# Nanobody changes against an Acidovorax DUF995 protein

The target is a DUF995 domain-containing protein from an unclassified Acidovorax, and the sequence used may represent just one domain. The site lies mostly on β-strands and neighbouring loops, mixing hydrophobic and charged side chains.

Target sequence: MLVPLACAAPPETKLTTAQIRAMLGGHHVTDGRHWGHEYRLDGRMERSENGRTRSGRWSVQNNKLCLLLPEVGKVSPVCFDVGRVKGGELQYRDAGSVVYEGTVIKSPSR

Starting nanobody (VHH): QVQLVESGGGLVQPGGSLRLSCVASGFTLSVVDNNWFRQAPGKEREFVAGVSANGRRKYYADSVKGRFTVSRDDAKNTVYLQMNSLKPEDTGVYYCKRFDIDDFKTLWGQGTQVTVSS

Predicted structure:
Amino acid sequence: MLVPLACAAPPETKLTTAQIRAMLGGHHVTDGRHWGHEYRLDGRMERSENGRTRSGRWSVQNNKLCLLLPEVGKVSPVCFDVGRVKGGELQYRDAGSVVYEGTVIKSPSR
Amino acid sequence: QVQLVESGGGLVQPGGSLRLSCVASGFTLSVVDNNWFRQAPGKEREFVAGVSANGRRKYYADSVKGRFTVSRDDAKNTVYLQMNSLKPEDTGVYYCKRFDIDDFKTLWGQGTQVTVSS
Repeated sequence: MLVPLACAAPPETKLTTAQIRAMLGGHHVTDGRHWGHEYRLDGRMERSENGRTRSGRWSVQNNKLCLLLPEVGKVSPVCFDVGRVKGGELQYRDAGSVVYEGTVIKSPSR
Repeated sequence: QVQLVESGGGLVQPGGSLRLSCVASGFTLSVVDNNWFRQAPGKEREFVAGVSANGRRKYYADSVKGRFTVSRDDAKNTVYLQMNSLKPEDTGVYYCKRFDIDDFKTLWGQGTQVTVSS
């Protein structure tokens, strides 16, 4: 029996500033296929998307994860609500839309 | 030039159905999430339904769960919203939205009117 290719998103709990920092700092968030973000404790980040890696900065304020990504022409941060769903996945929302879904993993030692 | 164009709106009786289309031009829908929003008169736009970039997850506002189905046809570069069991409170202008995780740009369509009335 084939499982349907799409399913409804599970319920989520919004994270606070402190929870986002604790969850992301020193960690990697990825969907395991197309994208990954490494969040370094000093506020630097690296993102990989379909095999390309680019640098930026991350911060957390007002219960939102904010990404500053100068290499894509953005001069101000783009900020997301962050939710955690049953099973431990994170969802980043832009204006209510889920735009990232991923699992937190520990970053490799560098 | 990139754009999103919605179509398929109209006047329908309560309990009826409509299928909205959102055609993307100037770009491919491949790795971007595709989302439907609606705006009733005097209210802010609200999220209705969306499909993840990889097509594996669909998201629905509680008010439309079980009645609306979102889908995407990558060969036609089109996202659909099947709306069944329509209610007067579903009345509004329906928009599609793209957020591109590569360049963080947001694009809105111009909207299509849905009116559910006797």

Numbering runs sequentially along each chain rather than following an antibody scheme, and residues belong to the nanobody unless marked as the target's. All structures and binding outcomes were computed, with nothing measured at the bench. Each trial modified the baseline, the best design up to that point, and was compared with it.

## Trial 1

D33S+K58Y+Y59F altered CDR1 and CDR2. Y59 had rested against target V98 and hydrogen-bonded to target E101, while D33 and K58 only grazed the target. Predicted affinity was essentially unchanged, and the baseline stayed. F59 lay against target Q91 and V98, suggesting that the ring could serve without its hydroxyl. S33 and Y58 remained peripheral.

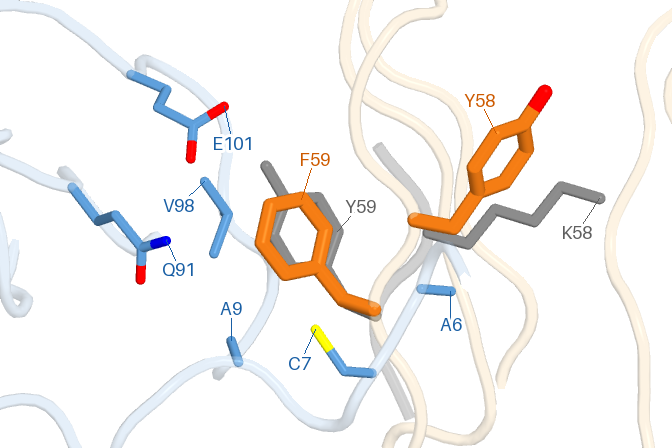
Y59F and K58Y with target A6, A9, Q91, V98 and E101, showing old side chains in gray, new ones in orange and target residues in blue. Dashes in these pictures mark polar contacts in a single prediction; the text goes by what most predictions agree on, which may be fewer bonds.

## Trial 2

N35G+Y59F+I101M+F104Y reached all three CDRs. N35 had touched target S97, and Y59 target V98 and E101. I101 lay against target E49 and Y100, and F104 sat among target R47, L67, L69, V78, F80 and Y100. The predicted effect was negative. No reliable complex emerged, but a hydroxyl at 104 might have suited that largely hydrophobic patch poorly.

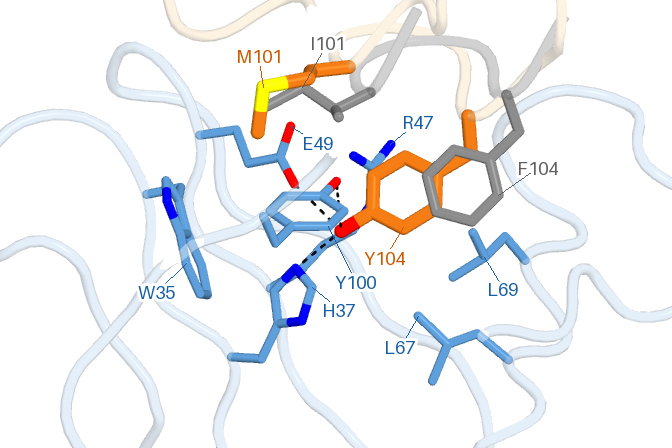
F104Y and I101M with target R47, E49, L67, L69 and Y100.

## Trial 3

Y59G+F104L replaced the rings covering target V98 and the hydrophobic patch. Predicted affinity decreased, and the binding position became uncertain. Glycine left no side chain to cover the valine, though leucine's shape may also have mattered.

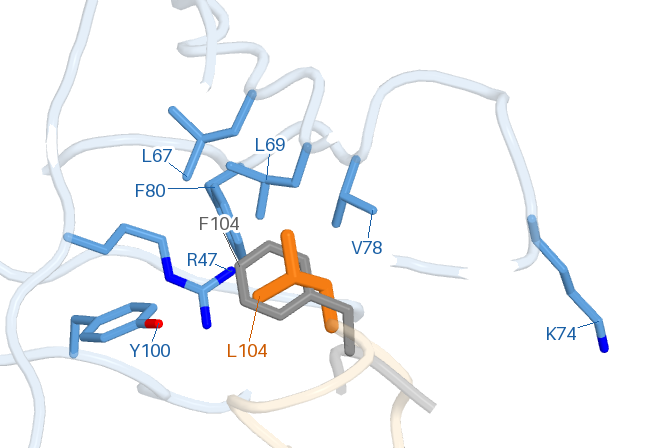
F104L with target L67, L69, V78, F80 and Y100.

## Trial 4

D102L+T106I changed CDR3. D102 had formed salt bridges with target R52 and R54, plus backbone hydrogen bonds to target R47 and R54; T106 brushed target D94. The pair had a negative predicted effect and gave no dependable structure. Leucine could not pair with arginines, a plausible cause.

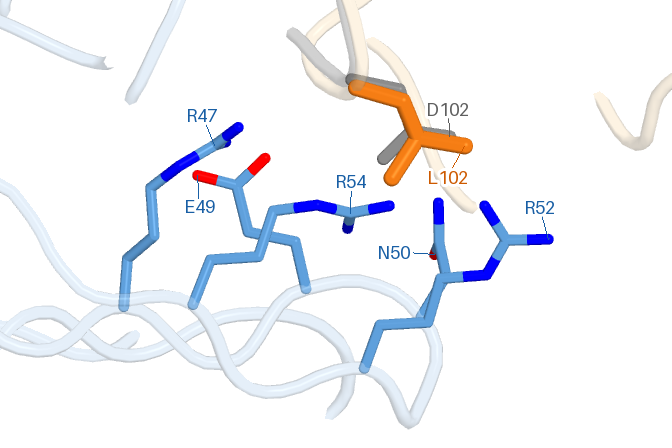
D102L with target R47, R52 and R54.

## Trial 5

In R56W+F99I, the CDR2 arginine had no lasting target contact, whereas F99 in CDR3 leaned on target F80, D94 and V99. Predicted affinity decreased. The nanobody could not be placed with confidence, perhaps because isoleucine covered less surface than the ring, although the added tryptophan may have contributed.

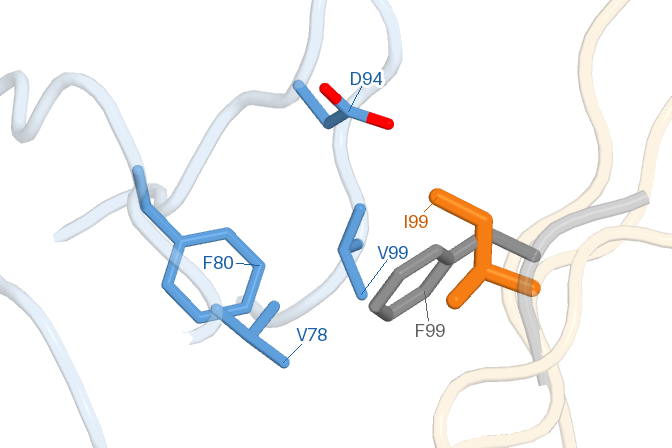
F99I with target F80, D94 and V99.

## Trial 6

Y59M+F104V exchanged the aromatics facing target V98 and the patch around target F80. The predicted effect was negative, leaving the arrangement unresolved. Valine may have been too short for the patch, and methionine a poor substitute for the ring at 59.

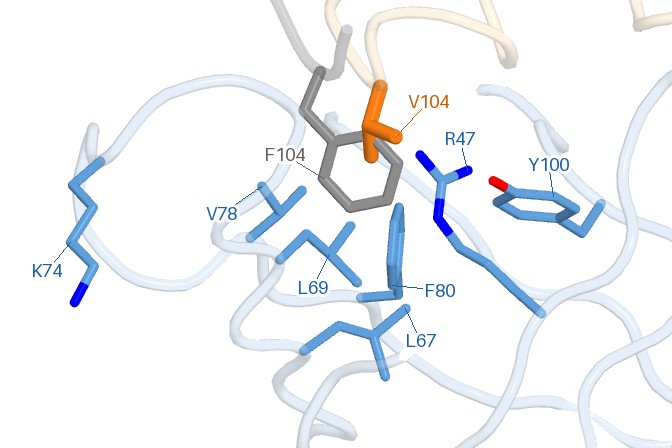
F104V with target L67, L69, V78, F80 and Y100.

## Trial 7

G55W+R57D+I101N+D103L spanned CDR2 and CDR3. R57 had salt-bridged to target E89 and E101, and I101 touched target E49 and Y100. D103 skimmed target V72 and K74, while G55 had no stable contact. Predicted affinity decreased. Without a trustworthy structure the cause was unclear, though an aspartate facing glutamates would be expected to repel them.

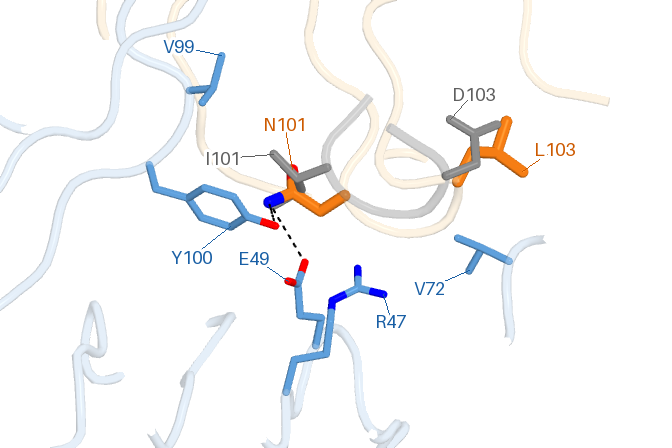
I101N and D103L with target R47, E49, V72 and Y100.

## Trial 8

Y59I+I101S replaced side chains lying against target V98 and Y100, respectively. Here the predicted effect was negative, and the complex was poorly defined. Both replacements were smaller and may have covered too little of this nonpolar surface.

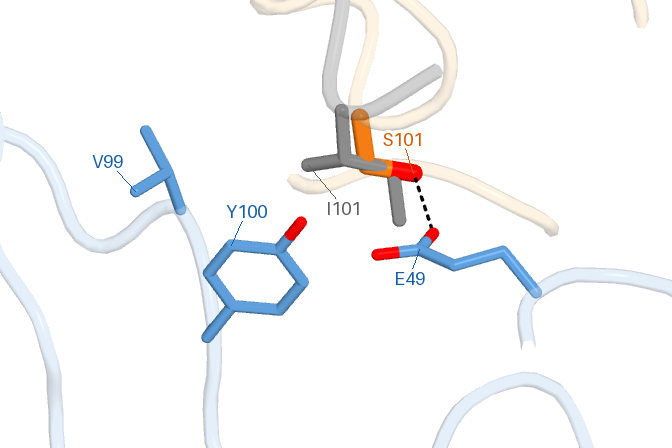
I101S with target E49, V99 and Y100.

## Trial 9

R57S+K58T+D102K+D103T altered the salt-bridging R57 and D102 along with their lightly contacting neighbours. Predicted affinity decreased, with no convincing placement. Serine could not supply a charge for target E89 and E101, and lysine probably faced repulsion from target R52 and R54.

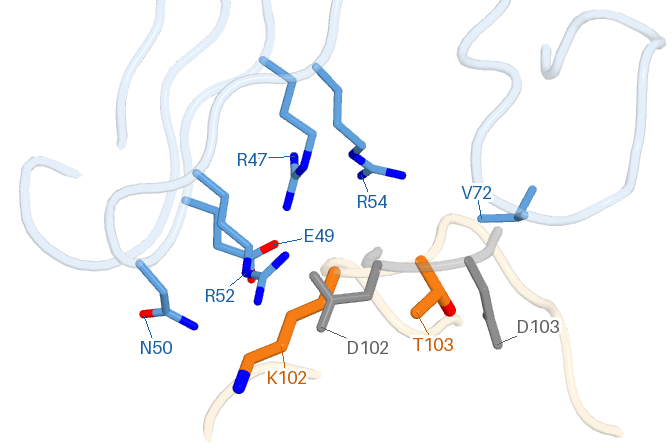
D102K and D103T with target R47, R52, R54 and V72.

## Trial 10

N35W+D103F introduced aromatics where N35 had met target S97 and D103 had grazed target V72 and K74. These changes had a negative predicted effect. The binding mode was uncertain, but tryptophan may have been too bulky beside the serine.

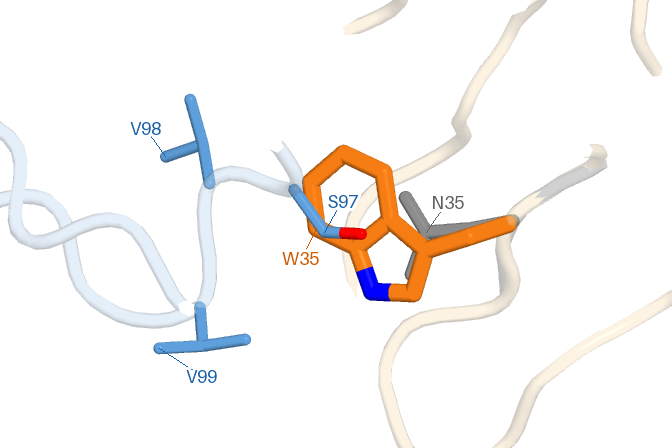
N35W, laid onto the earlier design's pose, with target S97, V98 and V99.

## Trial 11

R56I+K97S removed two positive charges. R56 had no consistent partner, while K97 made a salt bridge with target D94 and hydrogen-bonded to its backbone. Predicted affinity decreased. No firm structure resulted, and the likeliest explanation was that short, neutral serine could not replace the lysine's interactions.

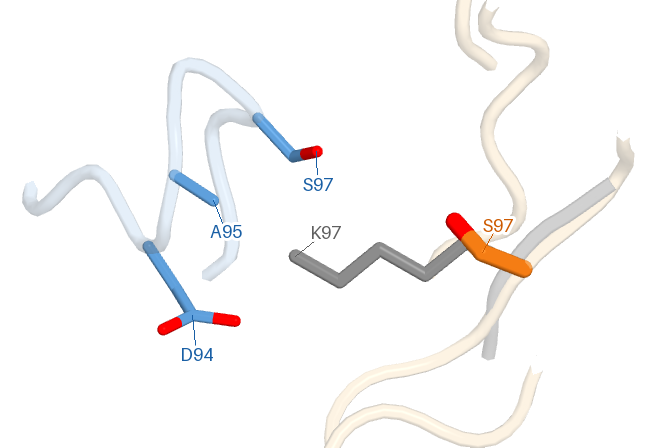
K97S, laid onto the earlier design's pose, with target D94, A95 and S97.

## Trial 12

S52K+A53E added charges to CDR2, where S52 had only brushed target E101 and A53 lacked a regular contact. The predicted effect was positive, and this became the baseline. K52 hydrogen-bonded to the backbone of target V98 and V99, while E53 grazed target H34. Lysine's reach may have outweighed the loss of N35's contact with target S97, K97's hydrogen bond to target D94 and F99's contact with target F80.

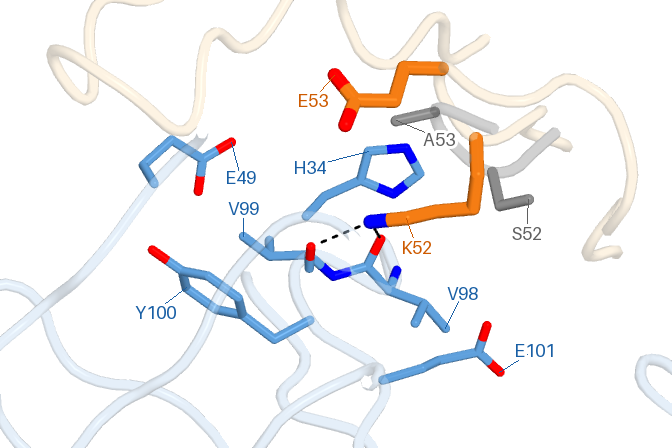
S52K and A53E with target H34, V98, V99 and E101.

## Trial 13

L29I+N34M+I101T+D103T combined changes at non-contacting CDR1 positions with changes at I101, beside target E49 and Y100, and D103, near target V72. Predicted affinity increased, so all four were carried forward. T101 kept the backbone hydrogen bond to target R47 and the contact with target Y100, perhaps because threonine retains isoleucine's branching. T103 stayed peripheral, and I29 and M34 made no lasting contact.

Elsewhere, N35 regained target S97, K97 hydrogen-bonded to it, and framework F37 met target A95, while K52 lost its bonds to the target backbone. The gain could not be assigned to any one change.

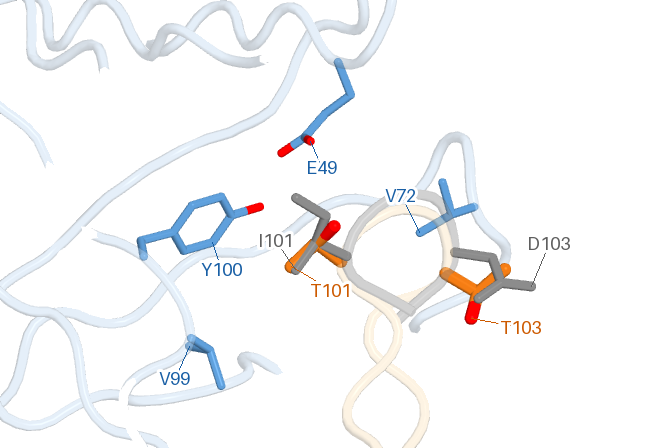
I101T and D103T with target E49, V72, V99 and Y100.

## Trial 14

In D33E+R57S+Y59R+F99I, D33 had only skimmed target V98. R57 had paired with target E89 and E101, Y59 lay against target V98 and E101, and F99 against target F80, D94 and V99. Predicted affinity decreased sharply. The complex could not be modelled reliably, plausibly because salt bridges and aromatic packing were removed together.

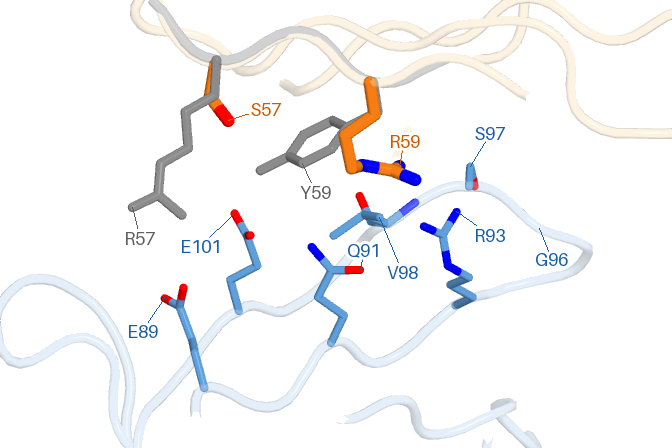
Y59R and R57S, laid onto the earlier design's pose, with target E89, Q91, V98 and E101.

## Trial 15

E53K+Y59K+F104D reversed a charge near target H34 and put charges in place of the rings on target V98 and the hydrophobic patch. The predicted effect was strongly negative, with no credible docking. Burying aspartate among nonpolar side chains would be costly, and losing Y59 may have added to this.

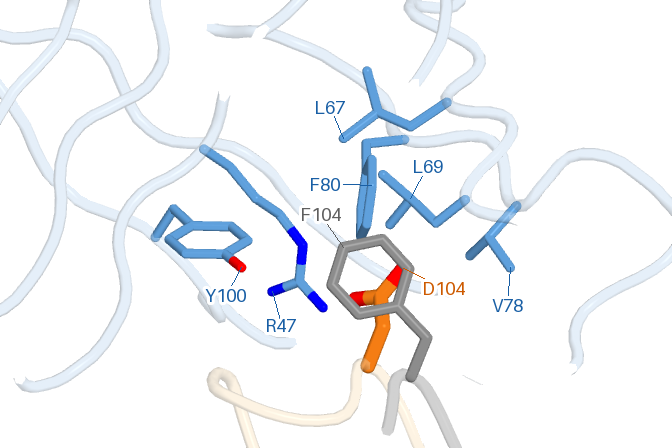
F104D, laid onto the earlier design's pose, with target L67, L69, V78, F80 and Y100.

## Trial 16

D33N+K105E changed D33, lightly touching target V98, and K105, a CDR3 residue without a steady partner. Predicted affinity increased, giving a new baseline. E105 formed a salt bridge with target K74, a likely contributor, while N33 grazed target V98 and V99. K52 also paired with target E101, and T101 gained a backbone hydrogen bond to target Y100.

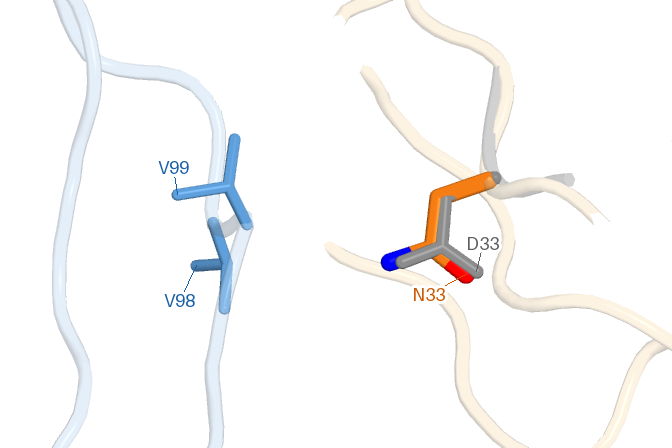
D33N with target V98 and V99.

## Trial 17

V32Y enlarged a CDR1 residue that had no persistent target contact. Its predicted effect was positive, and it was kept. Y32 made no persistent contact either, so the contacts did not explain the gain.

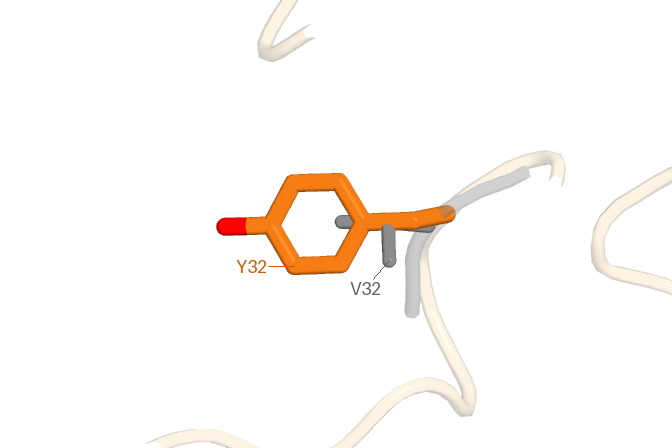
V32Y, with no target residue close enough to be drawn.

## Trial 18

N54G+R56G+F104M involved N54, which had no stable contact, R56, now close to the like-charged target R33, and F104 in the hydrophobic patch. Predicted affinity increased, and the changes were retained. M104 lay against target L69, V78, F80 and Y100, though no longer target L67. Neither glycine engaged the target, and D102 regained a salt bridge with target R52. Relieving repulsion at 56 may have helped, as may methionine's flexible fit, but neither was tested alone.

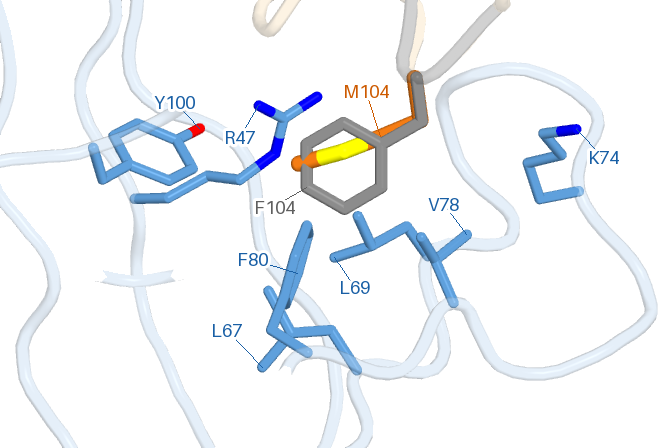
F104M with target L69, V78, F80 and Y100.

## The final design

The design from trial 18 was the best overall, combining the changes from trials 12, 13, 16, 17 and 18. Its predicted affinity was far above the starting nanobody's, and its interface was modelled confidently.

Final sequence: QVQLVESGGGLVQPGGSLRLSCVASGFTISVYNMNWFRQAPGKEREFVAGVKEGGGRKYYADSVKGRFTVSRDDAKNTVYLQMNSLKPEDTGVYYCKRFDTDTMETLWGQGTQVTVSS

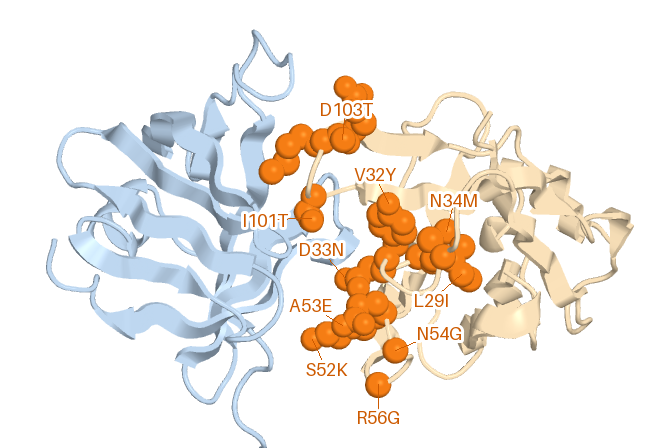
The whole final complex, with the target pale blue, the nanobody pale orange and side chains that differ from the start as orange spheres.

## What this target wants

The predictions favored a sizeable nonpolar side chain at 104, methionine or phenylalanine, against target L69, V78, F80 and Y100. They also favored aromatics at 59, over target V98, and at 99, against target F80 and V99. Threonine suited 101, lying against target Y100 and, in the final model, hydrogen-bonding to target E49. N35 and framework F37 and F47 surrounded target S97, while N33 hydrogen-bonded to the backbone of target V98.

Around this core, the predictions favored complementary charges: K52 for target E101, R57 for target E89 and E101, K97 for target D94, D102 for target R52 and R54, and E105 for target K74.

They argued against removing or reversing the charges at 57, 97 and 102, losing the rings at 59 or 99, adding bulk at 35, or placing a short or polar side chain at 104. Because these changes came in combinations, each individual preference remains an inference.